Engineer: How does the starting nanobody sit on this DUF302 domain-containing protein?

Target: MKYGILKETEYEFEEAIIKLNAELQKEGFGILMRIDLDEKFKAKLGIDFKKYTILGACNPKNAHKAILAEENVGLFLPCNVIVYEKGEKTVVAAIKPTIAMSSTENDAVYEIAKEIEESLKRAINSL

Starting nanobody: QVQLQESGGGLVQAGGSLRLSCAASGTTLSDLFVGWYRQAPGKERELVAGIFPNGRTFYADSVKSRFTISRDNAKNTVYLQMNSLKPEDTAVYYCAAFHEKDLDTQYWGQGTQVTVSS

Folding the sequences together gives this model.
Amino acid sequence: MKYGILKETEYEFEEAIIKLNAELQKEGFGILMRIDLDEKFKAKLGIDFKKYTILGACNPKNAHKAILAEENVGLFLPCNVIVYEKGEKTVVAAIKPTIAMSSTENDAVYEIAKEIEESLKRAINSL
Amino acid sequence: QVQLQESGGGLVQAGGSLRLSCAASGTTLSDLFVGWYRQAPGKERELVAGIFPNGRTFYADSVKSRFTISRDNAKNTVYLQMNSLKPEDTAVYYCAAFHEKDLDTQYWGQGTQVTVSS
Repeated sequence: MKYGILKETEYEFEEAIIKLNAELQKEGFGILMRIDLDEKFKAKLGIDFKKYTILGACNPKNAHKAILAEENVGLFLPCNVIVYEKGEKTVVAAIKPTIAMSSTENDAVYEIAKEIEESLKRAINSL
Repeated sequence: QVQLQESGGGLVQAGGSLRLSCAASGTTLSDLFVGWYRQAPGKERELVAGIFPNGRTFYADSVKSRFTISRDNAKNTVYLQMNSLKPEDTAVYYCAAFHEKDLDTQYWGQGTQVTVSS
């Protein structure tokens, strides 16, 4: 996928989130935000939807460096990681920071984005 | 104030068994995800078993069929029964608890040492 790092897993939905959290922690990420879109759709629109959750993952050291290099980079933070049901599988996908932050045209930000992206790849691929 | 306390660690021969306990105060463990994690010297901490509020459990492949996580709601305690222990199971074992919807807030115990000798 051009804008994300994706993996299909055989894990149950909530188990996938717990295992993802553990792998992200090895890379220095914390999950700071969770939005359960299926619950929002039900509450706001009355629509039943498959389980679909948006997580905001942040590595504070990299976030701090990125903001010092480019004050407005916070528009792209935290890194979104999505988890959703697809049949009997659970899909996990993380945004590619090198794609998301490319519009800053800032070489220092790009190098930090590459580092973040490699950490996300390791976490996702270890699921 | 939430506190988690592990107990039950010690020295055991390969092939033996131990039962770890995680007793909680200041919270109700049956409302939380509770996981057992372990960390061997020089290695990263790894999740080995978990139990959800609804009672669903899961295990790392390295401990499947040998370890069993369970919860006693009356004692507000989560257990890890460890059977057929191997030297590679040697580690400090930690329990951690958090709400599934609030992964940023986590409660951790201080850890208990498990040593498996050959």

Analyst: All structures and binding verdicts here are predictions from modeled interfaces, not measurements. Numbering is sequential along each chain, with no antibody scheme.

The binder covers a target helix and the neighboring strand. Its F33 in CDR1, F52 and F58 in CDR2, and F98 in CDR3 gather around target I18. Binder R56 touches target E12, while framework residues L47 and E44 rest on target A22 and K26. From CDR3, residues E100, L103 and D104 meet the strand, Q106 hydrogen-bonds to target Q25, and K101 forms salt bridges with target D36 and E39, though it is near the positive R34.

Engineer: Binder F52 lies against target E14, E15 and I18. What does F52H do?

Analyst: Computed binding goes down sharply. The variant has no reliable pose, so its contacts can't be read. Histidine keeps a ring but is more polar, which may suit the surface beside I18 poorly.

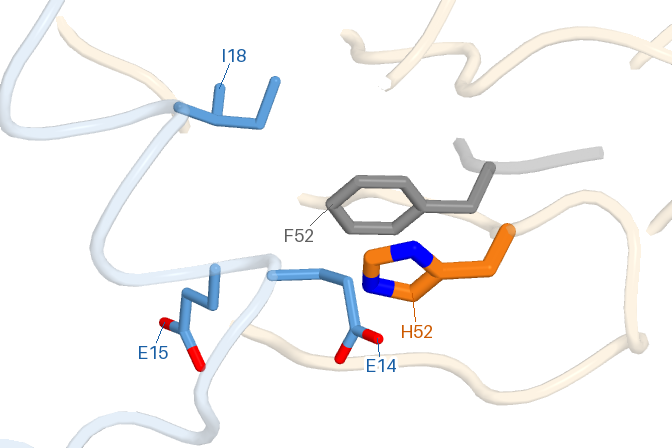
F52H near target E14, E15 and I18, with the old side chain gray, the new one orange and target residues blue. Here and below, any dashes link polar atoms that lie close in one sampled model; only those that persist from model to model count as bonds in the text.

Engineer: Binder F58 covers target E15, I18 and K19, and binder L103 touches target I31. What about F58L/L103V?

Analyst: The pair is predicted to be very harmful, and the model cannot place the binder with confidence. Both side chains shrink and may lose their reach, but neither can be blamed alone.

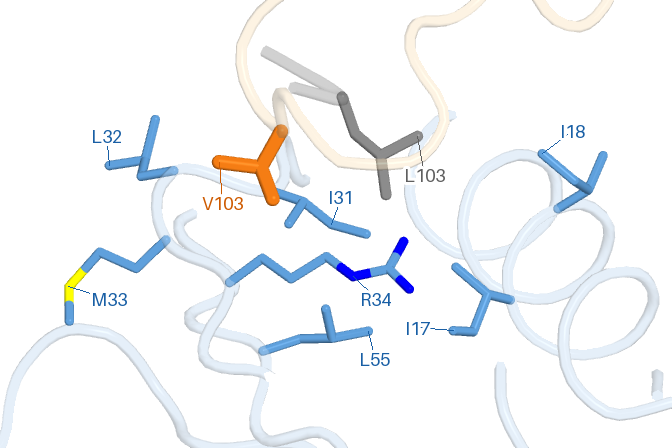
L103V with nearby target residues, including I17, I31 and L32.

Engineer: Binder F98 also leans on target I18. How does F98P fare?

Analyst: Computed binding goes far down, with no dependable pose. Proline removes the aromatic ring and restricts the backbone, so it could cost both the contact and the shape of CDR3.

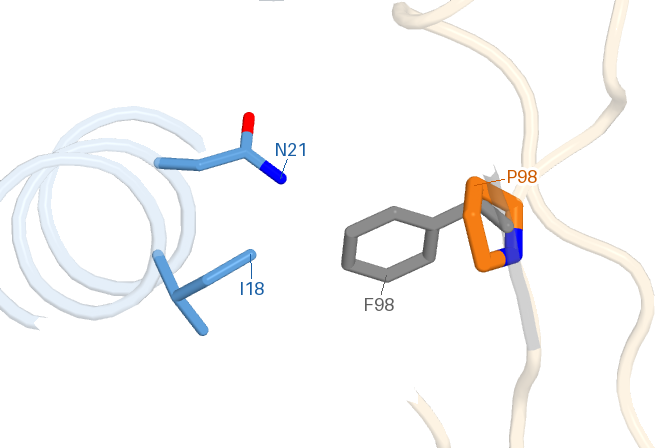
F98P laid onto the earlier design's pose, beside target I18 and N21.

Engineer: T105, in the binder's CDR3, has no steady contact with the target. Does T105N matter?

Analyst: It is predicted to be helpful, and it becomes the baseline. N105 has no lasting contact either, and binder D104 actually loses its backbone hydrogen bond to target I31. The contacts don't explain the gain, though a change in the loop's preferred shape is possible.

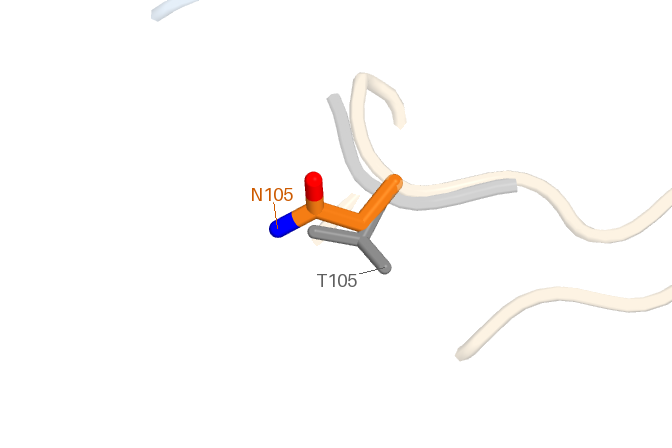
T105N, with no target residue close enough to be drawn.

Engineer: Back to binder F52, on target E14, E15 and I18. What happens with F52Y?

Analyst: Computed binding goes down steeply from the new baseline, and the pose becomes uncertain. Tyrosine adds only a hydroxyl, so the site may lack room for it or tolerate polar groups poorly.

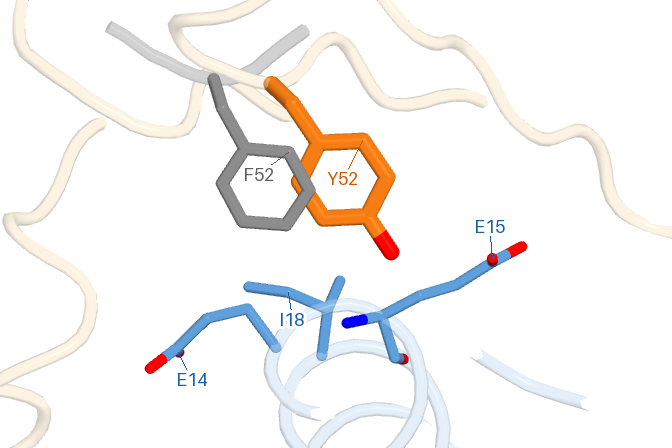
F52Y beside target E14, E15 and I18.

Engineer: Binder F33 rests on target I18. What comes of F33M?

Analyst: It is predicted to be very harmful, leaving no trustworthy pose. Methionine is hydrophobic too, which suggests that the flat, rigid shape of phenylalanine matters here.

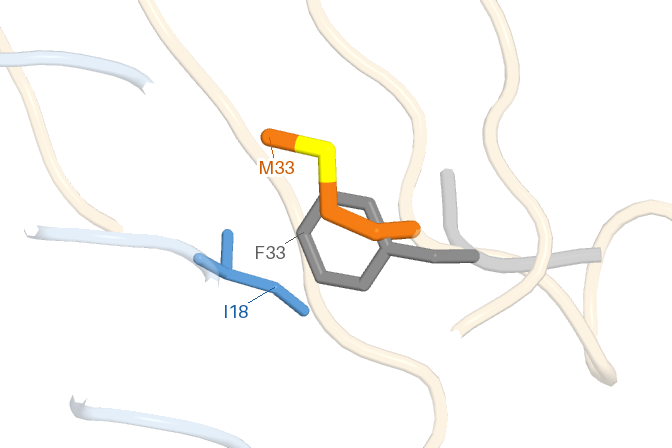
F33M next to target I18.

Engineer: Binder D104 now touches just L32 on the target strand. And D104V?

Analyst: Computed binding goes down a long way, with no settled pose. Valine might seem a natural neighbor for leucine, but aspartate may be supporting the conformation of CDR3 in a way that a hydrophobic side chain cannot.

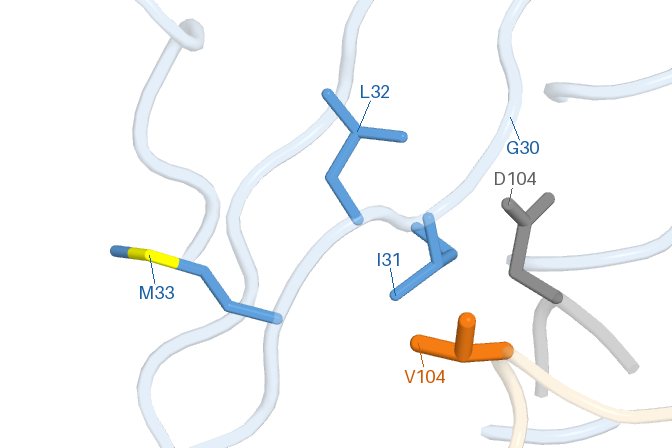
D104V near target G30, I31, L32 and M33.

Engineer: Binder E100 sits near the like-charged target E14 and makes a backbone hydrogen bond to target R34. Binder Q106 hydrogen-bonds to target Q25. What does E100W/Q106L give?

Analyst: Together they are predicted to be severely harmful, and no convincing pose emerges. Tryptophan removes the charge but adds much bulk, while leucine's side chain cannot hydrogen-bond. Either could be responsible.

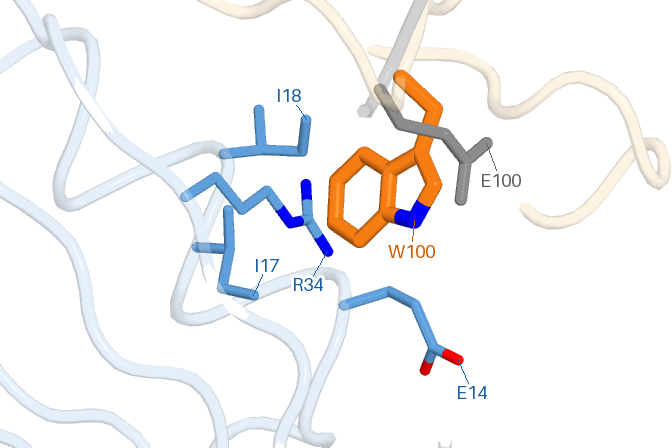
E100W among target E14, I17, I18 and R34.

Engineer: Take binder F52 again, with its contacts to target E14, E15 and I18. What about F52L?

Analyst: Computed binding goes up, so the baseline now carries F52L/T105N. L52 touches only E14, so the gain doesn't come from broader contact here. A smaller side chain that stays nonpolar may let the neighboring rings settle more easily around I18.

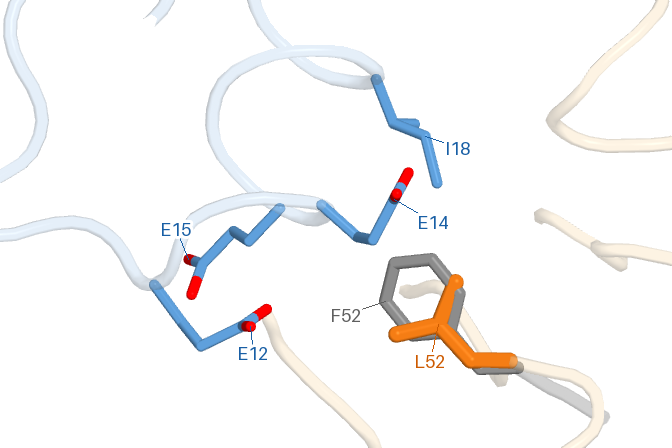
F52L with target E12, E14, E15 and I18.

Engineer: Binder F58 spans target E15, I18 and K19, and binder D104 meets target L32. How does F58K/D104L do?

Analyst: The combination is predicted to be very harmful, and the binder's placement is unreliable. Lysine trades a ring for a positive charge near K19, and leucine echoes the earlier hydrophobic substitution at 104. Both are plausible causes.

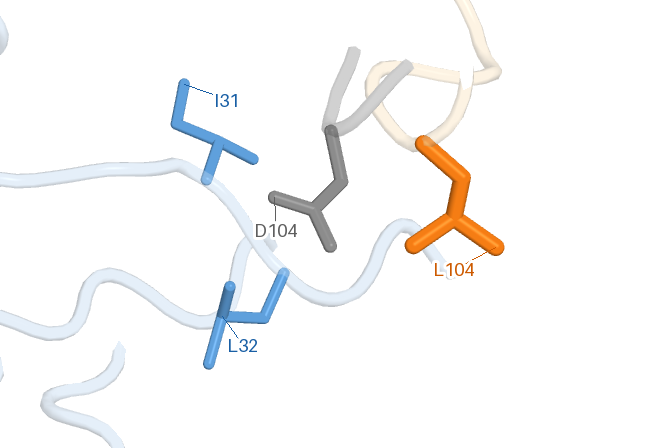
D104L laid onto the earlier design's pose, near target I31 and L32.

Engineer: Binder P53, in CDR2, makes no steady target contact. Binder E100 now presses against target E14 and keeps its backbone bond to target R34. What follows from P53S/E100Q?

Analyst: Computed binding goes up by a large margin, and both substitutions join the baseline. Q100 retains the backbone bond without putting a negative charge beside E14, and binder L103 gains contacts with target I17 and N21. S53 still has no steady partner. Relief of repulsion is a likely reason, but serine could also loosen CDR2, so the credit stays with the pair.

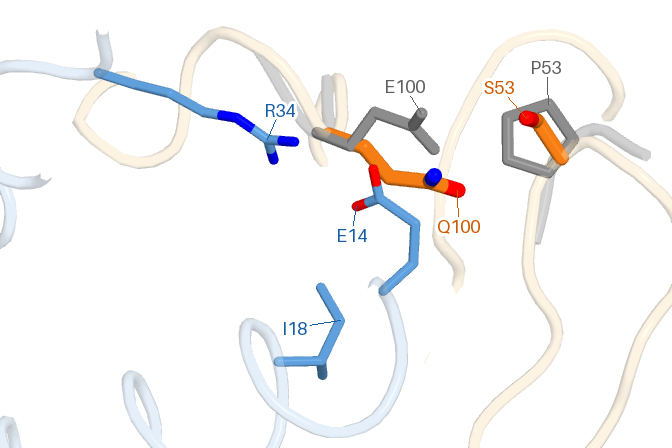
P53S/E100Q, with target E14, I18 and R34.

Engineer: Binder F33 still sits on target I18. What is the effect of F33A?

Analyst: It is predicted to be strongly harmful. A33 hardly reaches I18, and binder L103 loses target I17 and N21. A new backbone hydrogen bond from binder Y59 to target K19 doesn't compensate. Removing the ring probably leaves a gap in the middle of the interface.

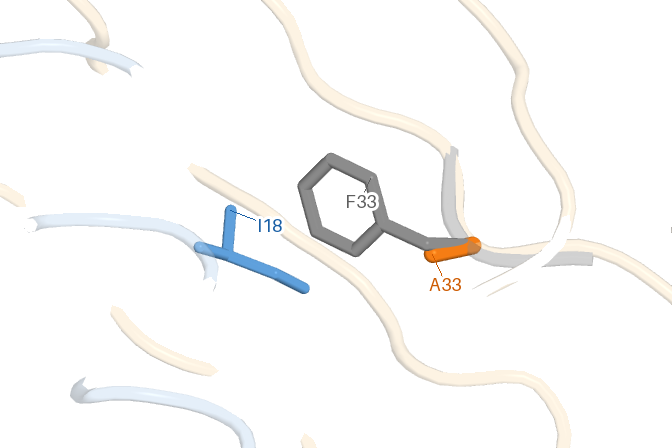
F33A beside target I18.

Engineer: With binder F33 on target I18 and binder D104 on target L32, what about F33Y/D104Y?

Analyst: Computed binding goes down heavily. Each tyrosine touches the same residue as its predecessor, so the contacts don't account for the loss. A buried hydroxyl at 33 or the missing aspartate at 104 could be the cause.

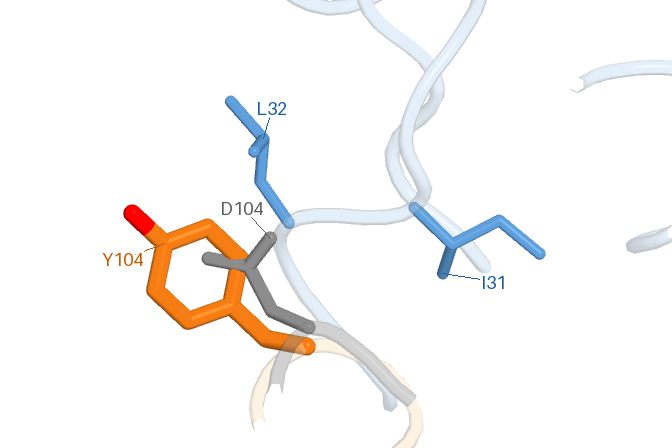
D104Y near target I31 and L32.

Engineer: Binder R56 lies against target E12, and binder Q100 has its backbone bond to target R34. What does R56G/Q100E do?

Analyst: This variant is predicted to be harmful. G56 loses the E12 contact, E100 again puts like charge beside target E14, and binder L103 slips away from target I17 and N21. That fits a preference for a neutral residue at 100, but the loss of arginine prevents a clean test.

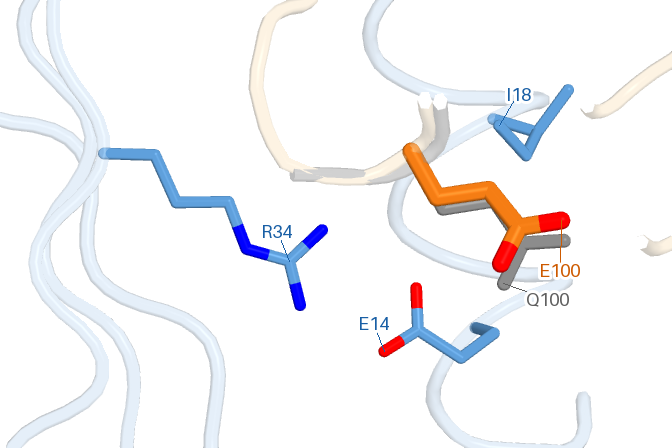
Q100E with target E14, I18 and R34.

Engineer: Binder L52 touches target E14. How does L52K compare?

Analyst: Computed binding goes down drastically, and no credible pose remains. An acidic neighbor is evidently no guarantee that lysine fits. Along with histidine and tyrosine, it suggests that this position disfavors polar groups.

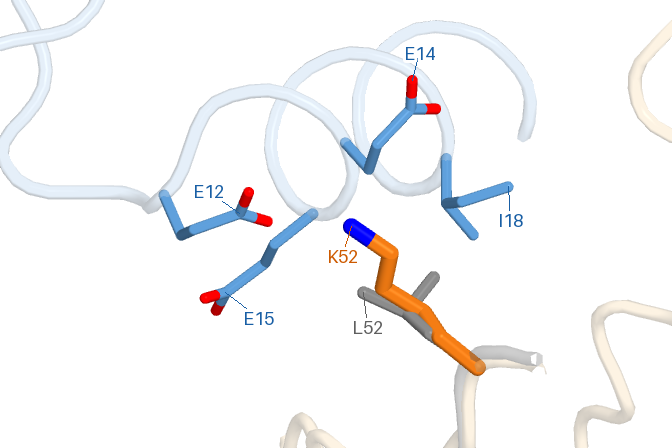
L52K laid onto the earlier design's pose, near target E12, E14, E15 and I18.

Engineer: Binder L52 is on target E14, and binder F58 is on target E15, I18 and K19. What about L52I/F58L?

Analyst: The pair is predicted to be harmful. I52 still touches E14, and L58 keeps E15 and I18 but loses K19. Binder Y59 gains a backbone hydrogen bond to K19, while binder L103 loses target I17. Leucine may cover the helix less fully than phenylalanine, though isoleucine's different branching could also contribute.

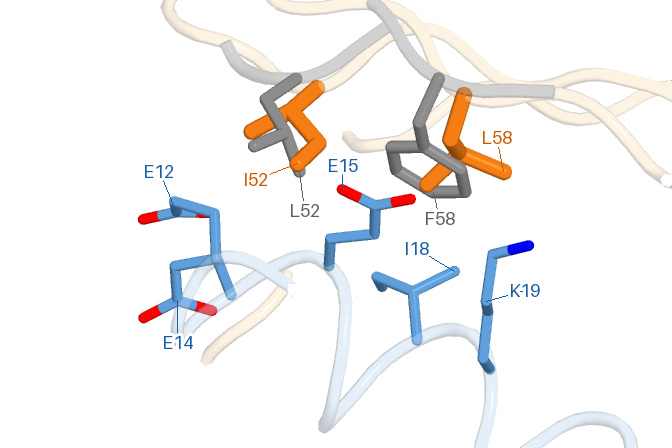
L52I/F58L with target E12, E14, E15, I18 and K19.

Engineer: Which design comes out best overall?

Analyst: The one carrying F52L/P53S/E100Q/T105N. Its computed binding is far above that of the start, and its interface is modeled with confidence.

Final nanobody: QVQLQESGGGLVQAGGSLRLSCAASGTTLSDLFVGWYRQAPGKERELVAGILSNGRTFYADSVKSRFTISRDNAKNTVYLQMNSLKPEDTAVYYCAAFHQKDLDNQYWGQGTQVTVSS

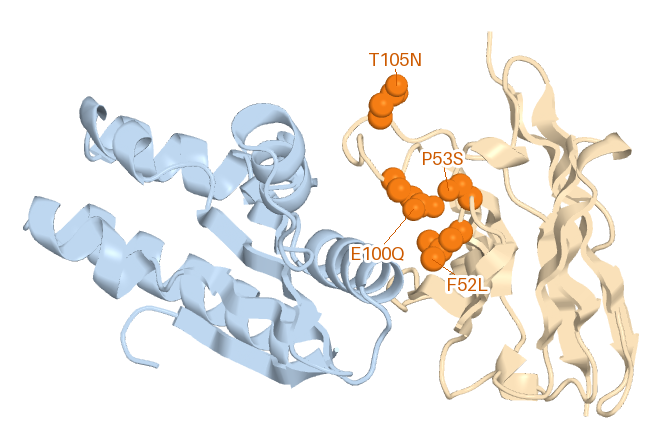
The whole final complex, with the target pale blue, the binder pale orange and side chains that differ from the start as orange spheres.

Engineer: So what does this target want from a binder?

Analyst: The predictions favor a nonpolar cluster around target I18, built from phenylalanines at binder 33, 58 and 98. The evidence is most direct for 33 and 98, since 58 changes only in pairs. At binder 52, leucine does best among the residues tried.

Along the strand, they favor L103 reaching target I31 as well as I17 and N21, and aspartate at 104 beside target L32. Neutral glutamine at 100, bonded through its backbone to target R34, is favored in combination with S53. N105 is favored too, although neither it nor S53 has a steady target contact.

The best design also keeps binder K101 paired with target D36 and E39, Q106 with Q25, and R56 against E12, though none is tested alone. The predictions argue against polar or charged side chains at 52, losing the ring at 33, proline at 98, hydrophobic substitutions at 104 and, more tentatively, a negative charge at 100 next to target E14.